Interviewer: The target is the TnpV protein from Bacillota: MKIKYHKVGDYYYPNLEINKDKVHLSKYGRMKLIFMKEYQKGLYFKLLSTNELNNYLQTIDVEASELYDQLLVDFKKKRNITGNMKEKNQMLWIQEMNNVEICIDELIKNEVIYA

The starting minibinder is: MNPKELRKRRKALRGALARLFRALRLIRERLAAAKASGDSAEAERLKAEAKKVRREIREAVSELVDLHEEMRQSQ

Predicted complex (target, then binder):
């Protein structure tokens, strides 16, 4: 099994696929589940009753992860965050990466999860 | 672009991305089925479709980032 990581602030976080007893969900898949149970009850019970809920959540999780990676590349390019910056001024690099990742998290939540 | 126009464009991009991800999900399901049945011609067609959809997603994401940065600078 290949463990993939994503970064929040100064820290890398593993995608915790091993810790689920049935479906490998990142935080975005778990957030979608919570949102569906509160605000999309019809869809939630439909998918639960047809035994499609776990597959749907895993698909959302994959979509969110793919969107995250694409957003990260584009934000780093737009804000000129480079390896040279990391080498010359690590504190600035960390600050800029944190800001980008917060923006990405908000975008994914608003465009994928709460949609 | 004024803030109202920016929000309208963001909503349109959100809709486009949602549709593209749904299309990609369907293509992936159909591709898995084609591989399981040994239908190589269908599998290759679906791979080409997936490639096109992924390209469109990348284009929409690039525009979303540009739009987000414009909205941030207008604060």

Designer: Every effect on binding here is a prediction from computed structures, with nothing measured.

Interviewer: What does R28K do to the starting binder?

Designer: R28K is predicted to stabilize the complex, and it becomes the current lead. Arg28, on the binder's first helix, forms a salt bridge with target Glu66, whereas Lys28 keeps the positive charge but finds no consistent partner. Losing a salt bridge is no obvious advantage, so the contacts don't explain the gain.

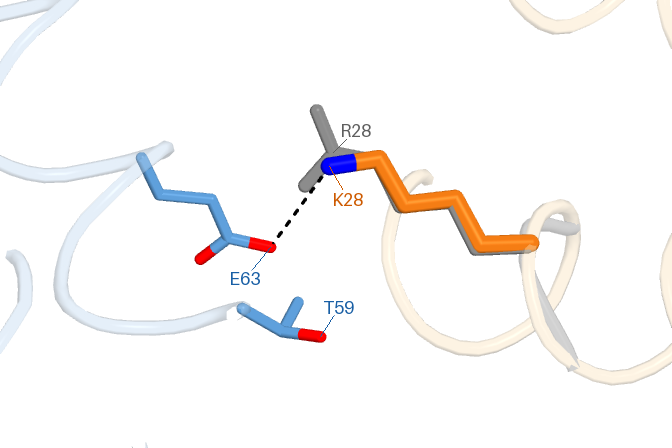
R28K near target Thr59 and Glu63, with the old binder overlaid on the new pose, the old side chain gray, the new one orange and target residues blue. These views use one predicted model apiece and draw its polar contacts as dashes; the text goes by what most predictions agree on, which may be fewer bonds.

Interviewer: With Lys28 in place, how does E69Q fare?

Designer: It is far inferior by the score. Glu69, on the binder's second helix, lies against target Phe75 and Lys78 and makes a salt bridge with Arg79. With glutamine, the binder has no reliable predicted placement. The two side chains are nearly the same size, which suggests that the negative charge is what matters beside this basic patch.

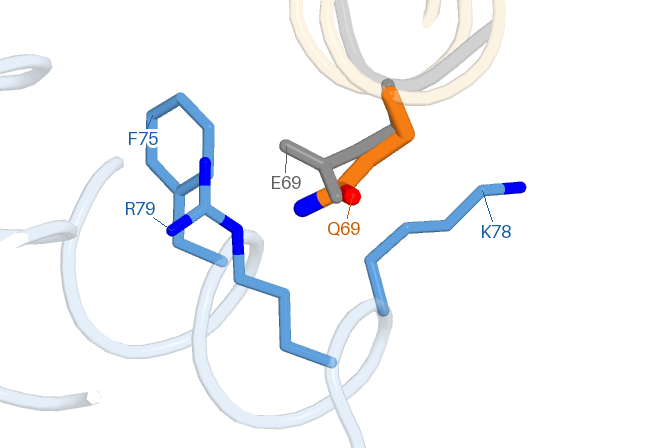
E69Q overlaid on the earlier pose, with target Phe75, Lys78 and Arg79.

Interviewer: What about A18S, on the first helix?

Designer: The score is essentially unchanged, and the current lead keeps Ala18. The alanine has no lasting contact with the target, and serine only grazes target Glu111. The added hydroxyl seems to find little to do.

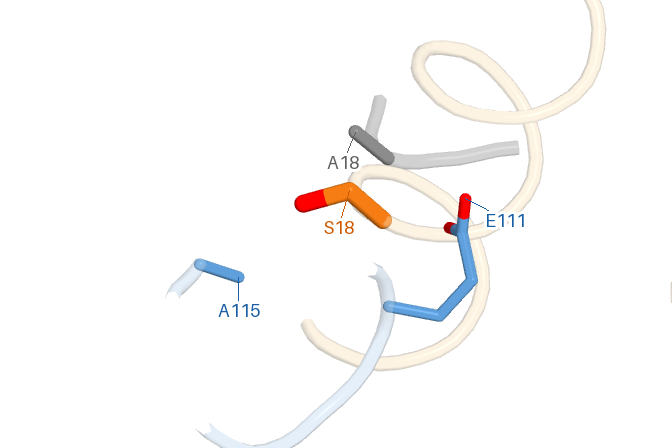
A18S beside target Glu111 and Ala115.

Interviewer: And E69W?

Designer: E69W is predicted to destabilize the complex severely. Tryptophan offers a broad aromatic surface, but it cannot replace the salt bridge to target Arg79, and no dependable binding arrangement emerges. Its bulk may be a problem too, though the lost charge is what it shares with glutamine.

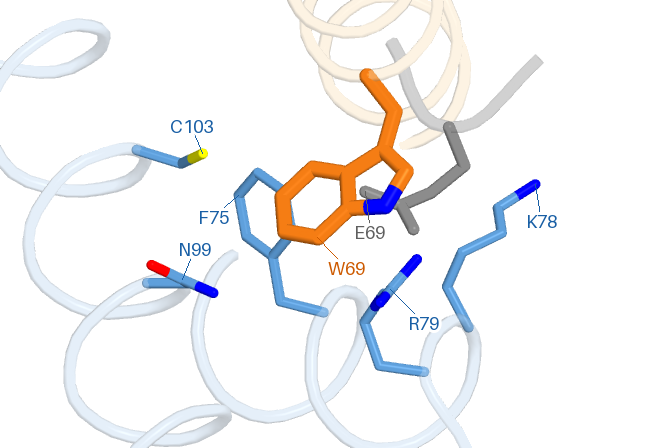
E69W among target Phe75, Lys78, Arg79, Asn99 and Cys103.

Interviewer: What happens with R14Y?

Designer: That variant is much inferior to the current lead by the score. Arg14, on the binder's first helix, rests against target Glu111 and pairs with its charge. Tyrosine is large but neutral, and with it the binder's position becomes uncertain. The missing salt bridge is the likely cause.

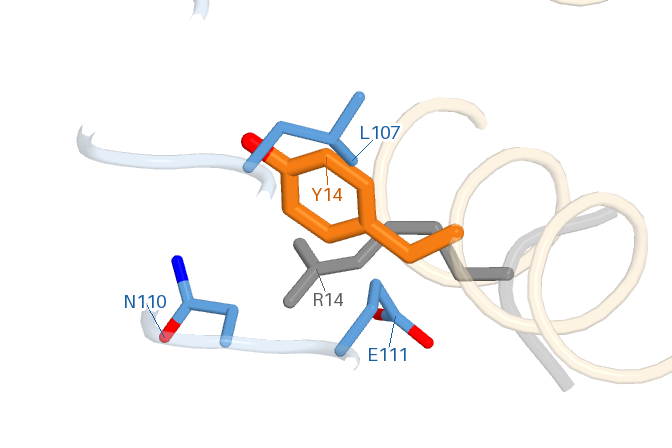
R14Y near target Leu107, Asn110 and Glu111.

Interviewer: S62D/R72F changes the second helix in two places. How does it compare?

Designer: The pair is predicted to destabilize the complex greatly. In the current lead, Ser62 brushes target Gln70 and Asp74, while Arg72 lies against target Arg79 despite their like charges. The variant cannot be placed with confidence. Phenylalanine would remove one repulsion, but aspartate could create another with target Asp74. Neither mutation can be blamed alone.

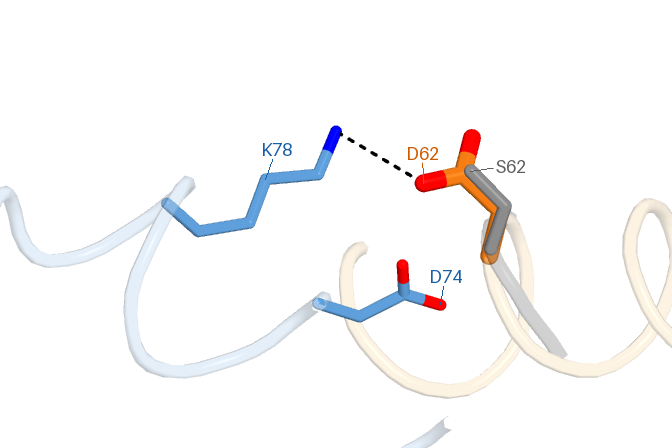
S62D beside target Asp74 and Lys78.

Interviewer: And A36R/R54K, with one mutation on each helix?

Designer: It is superior by the score, so both mutations join Lys28 in the current lead. Neither position holds a steady contact with the target before or after, which leaves the gain unexplained. The binder becomes more positive, which might suit an acidic target surface, but that is conjecture.

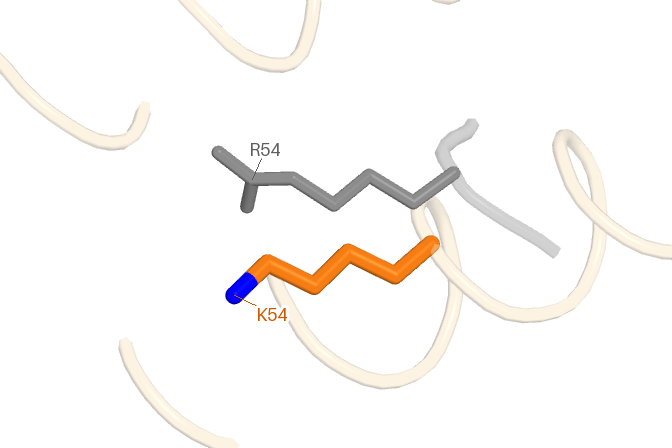
R54K, with no target residue close enough to be drawn.

Interviewer: What does V65M do?

Designer: It is predicted to destabilize the complex sharply. Val65, on the binder's second helix, nestles against target Asp74 and Phe75, and with methionine there is no trustworthy docking. I would infer that the space accommodates a short, branched side chain and has little room for a longer one, even if it is also hydrophobic.

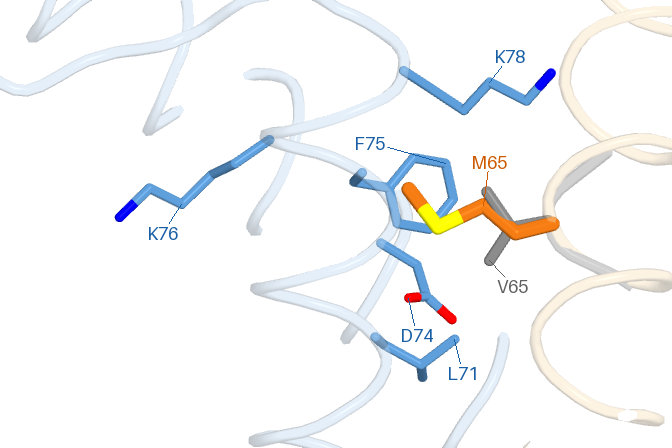
V65M overlaid on the earlier pose, with target Leu71, Asp74, Phe75 and Lys78.

Interviewer: R58K/E69D preserves both charges. What is the result?

Designer: By the score, it is inferior. Binder Arg58, on the second helix, lies along target Gln70 and makes a hydrogen bond involving the backbone, whereas lysine hardly reaches that residue. Binder Asp69 keeps the salt bridge to target Arg79 but loses glutamate's packing against Phe75, Lys78 and Arg79.

The binder also shifts. Its Arg10 pairs with target Glu111 and its Phe21 meets Glu66, while its Arg25 and Val61 lose packing against target Glu63 and Leu67, respectively. Reach seems to matter as well as charge, though the two mutations' effects can't be separated.

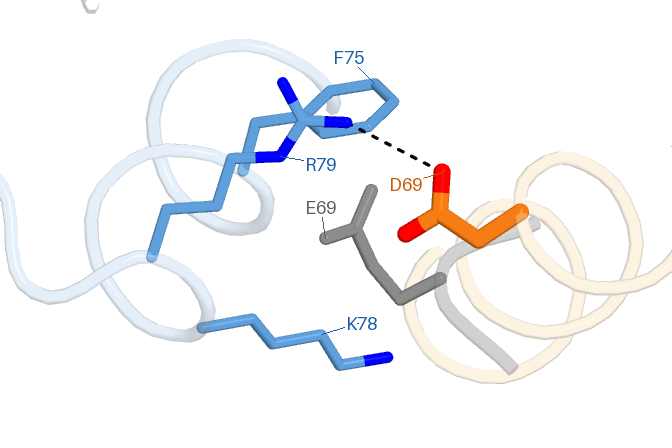
E69D with target Phe75, Lys78 and Arg79.

Interviewer: How about R25H/V61L?

Designer: A large destabilization is predicted. Arg25, on the binder's first helix, touches target Thr59 and forms a salt bridge with Glu63. Val61, on its second, fits against target Leu67, Gln70 and Leu71. The variant has no convincing bound position. The shorter, mostly neutral histidine may forfeit the salt bridge, leucine may crowd the valine's site, or both.

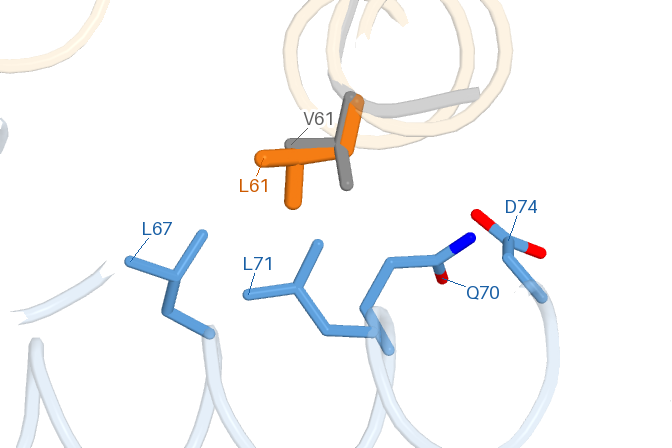
V61L among target Leu67, Gln70, Leu71 and Asp74.

Interviewer: What comes of H68E/R72D, near the end of the second helix?

Designer: It comes out far inferior by the score. Binder His68 sits against target Phe75 and Cys103, and binder Arg72 against target Arg79. An aspartate near that arginine looks attractive on paper, yet the modeled arrangement becomes unreliable. Putting glutamate against a largely nonpolar patch could be costly, but this variant doesn't isolate that effect.

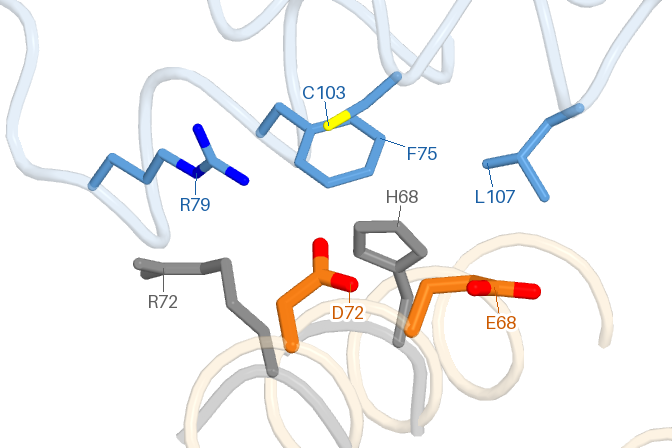
H68E/R72D overlaid on the earlier pose, with target Phe75, Arg79, Cys103 and Leu107.

Interviewer: And S62A on its own?

Designer: S62A is predicted to destabilize the complex. Alanine skims target Gln70 and Asp74 just as serine does, so the contacts offer no clear reason. The hydroxyl may simply be better suited to those polar neighbors.

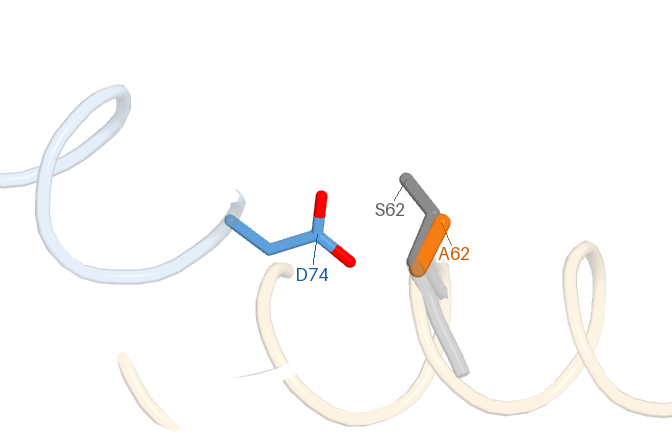
S62A beside target Asp74.

Interviewer: What about S62G at the same position?

Designer: That one is inferior to the current lead by a wide margin in the score. Glycine keeps a faint touch on target Asp74 and loses the one on Gln70. Like alanine it lacks the hydroxyl, and it also tends to loosen helices, which could account for the larger penalty.

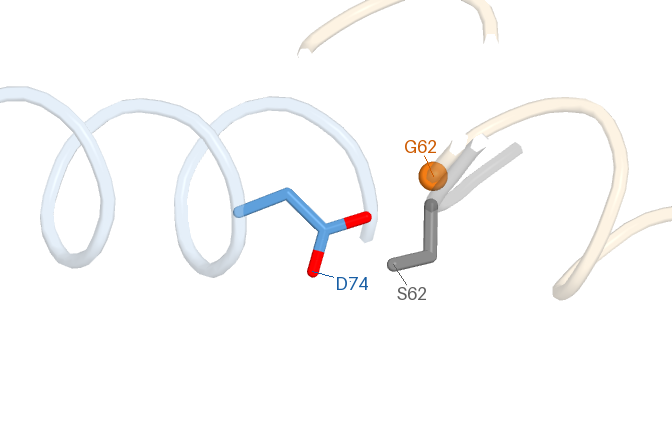
S62G beside target Asp74.

Interviewer: R14E reverses a charge. How does it fare?

Designer: It is predicted to destabilize the complex strongly. Binder Glu14 loses both the packing and the salt bridge that arginine has with target Glu111, and may be repelled by it. Binder Phe21 picks up a contact with Glu111, apparently without compensating. Together with the tyrosine variant, this argues for a positive charge at position 14.

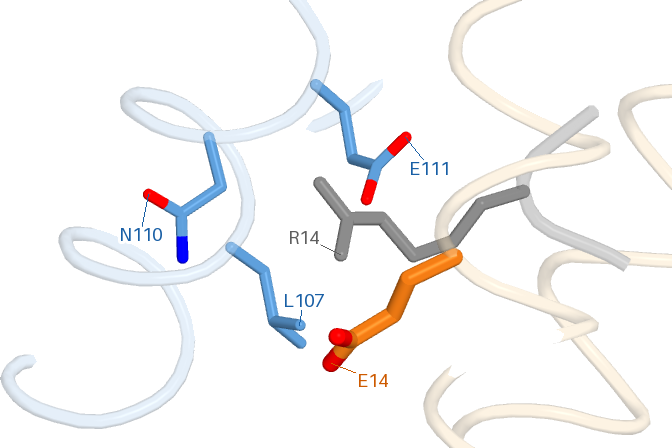
R14E near target Leu107, Asn110 and Glu111.

Interviewer: What does F21H do?

Designer: F21H is markedly inferior by the score, a large loss. Phe21, on the binder's first helix, lays its ring against target Glu63 and Leu67. With histidine, where the binder sits is left in doubt. A smaller, more polar ring probably cannot supply the same hydrophobic surface.

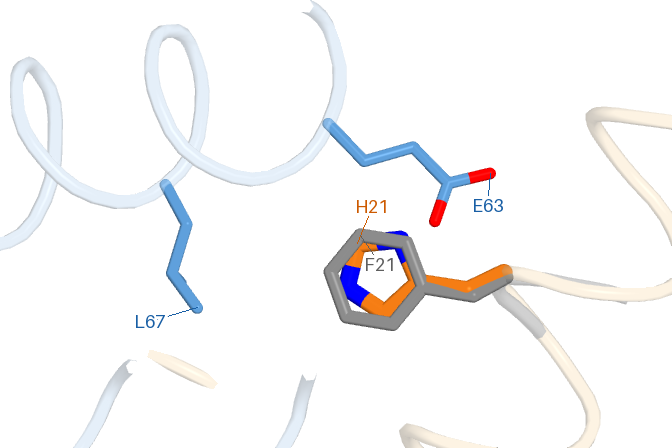
F21H overlaid on the earlier pose, with target Glu63 and Leu67.

Interviewer: And E29L/A33R, farther along that helix?

Designer: This pair is predicted to stabilize the complex greatly, and both mutations enter the current lead. Neither original residue engages the target consistently. Now binder Leu29 presses against target Leu47 and Glu52, and binder Arg33 forms a salt bridge with Glu52. The binder's Arg25 gains packing against target Tyr56 and Ile60, although it also approaches the positive Lys32, and its Phe21 loses touch with target Leu67.

The interface seems to grow by a hydrophobic contact next to a charge pair, and removing an acid near target Glu52 may help too. The credit belongs to the two mutations jointly.

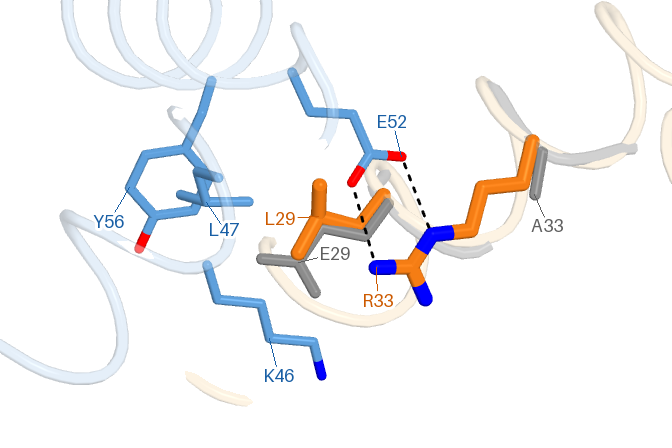
E29L/A33R with target Lys46, Leu47, Glu52 and Tyr56, the old binder overlaid on the new pose.

Interviewer: From there, what does L24H do?

Designer: It is superior by the score and is carried into the current lead. Leu24, on the binder's first helix, already leans on target Glu63. Histidine keeps that contact and adds a hydrogen bond, plausibly making it a better neighbor for a carboxylate. The gain comes even though binder Asp66 loses its packing against target Lys78.

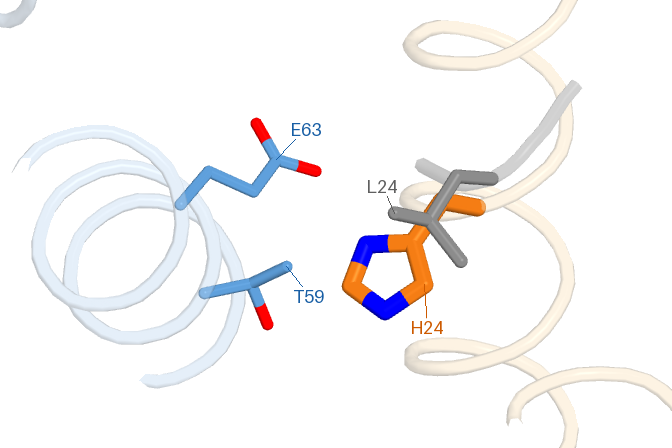
L24H near target Thr59 and Glu63.

Interviewer: How does A32N/E69L compare?

Designer: It is predicted to destabilize the complex substantially. Binder position 32, on the first helix, only grazes target Asn55 with either residue. Binder Leu69 still lies against target Phe75, Lys78 and Arg79, but the salt bridge is gone. Elsewhere, the binder's Leu64 gains contact with target Leu107, and its Arg72 stops packing against Arg79. A32N may contribute, but the result fits the other uncharged replacements at 69, suggesting that packing alone isn't enough.

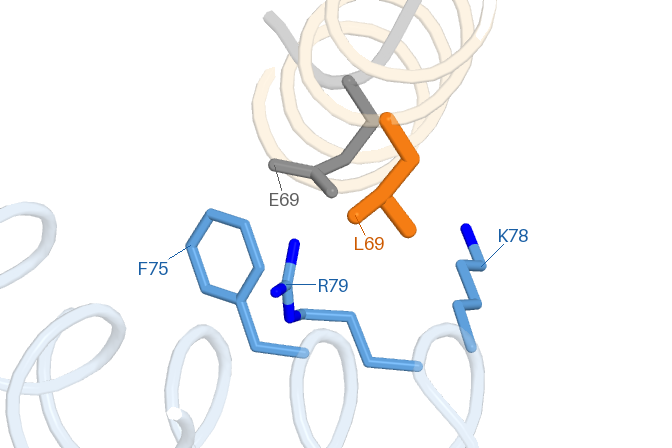
E69L with target Phe75, Lys78 and Arg79.

Interviewer: What about F21I?

Designer: The score rates it inferior, so Phe21 stays. In the current lead, that ring contacts target Glu63, Glu111 and Val112, whereas isoleucine only skims Glu63, Leu67 and Val112. Binder His24 loses its hydrogen bond and packing with target Glu63, and binder Lys28 leaves target Thr59. New contacts from the binder's Arg14, Arg25 and Leu64 to target Glu106, Tyr56 and Leu107, respectively, don't appear to make up for that. Taken with F21H, this suggests the site needs both breadth and hydrophobicity.

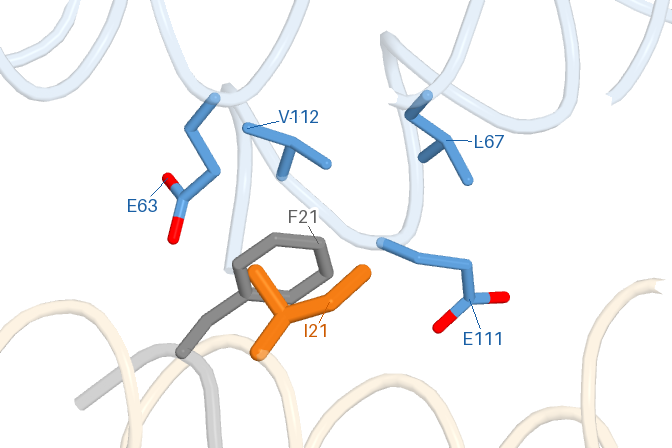
F21I among target Glu63, Leu67, Glu111 and Val112.

Interviewer: Which design is best overall?

Designer: The one carrying L24H/R28K/E29L/A33R/A36R/R54K, which is far superior to the start by the score and has a confidently predicted interface: MNPKELRKRRKALRGALARLFRAHRLIKLRLARAKRSGDSAEAERLKAEAKKVKREIREAVSELVDLHEEMRQSQ

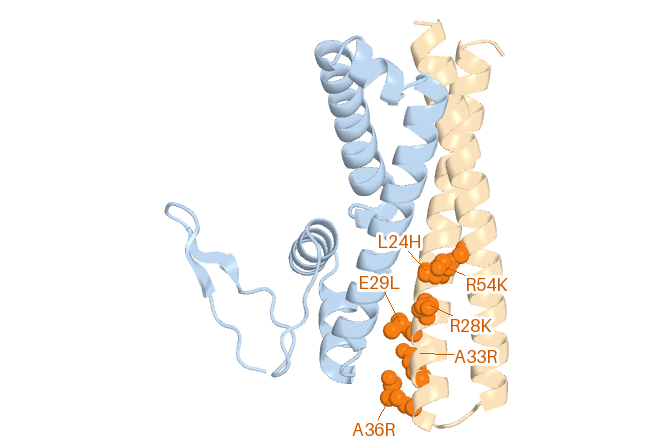
The whole final complex, with the target pale blue, the binder pale orange and side chains that differ from the start as orange spheres.

Interviewer: So what does this target want from a binder?

Designer: On the binder's first helix, the predictions favor positive charges and hydrogen bond donors facing the target's acids: Arg14 for Glu111, His24 and Arg25 for Glu63, and Arg33 for Glu52. In the final model, binder Arg36 also pairs with target Glu52, and Lys54, from the other helix, with target Glu66. Among those polar contacts, the binder does best with a large nonpolar ring at 21 and with leucine at 29, the latter judged only alongside Arg33.

On the second helix, the predictions favor glutamate at 69, which has both the charge for target Arg79 and the reach for Phe75 and Lys78. They also favor compact valine at 65 and serine at 62. The binder's Arg58, Val61 and His68 look worth keeping, though that evidence comes from paired mutations.

The changes to avoid are removing the charge at 14 or 69, putting a smaller or more polar residue at 21, lengthening the side chain at 65, and trimming the one at 62.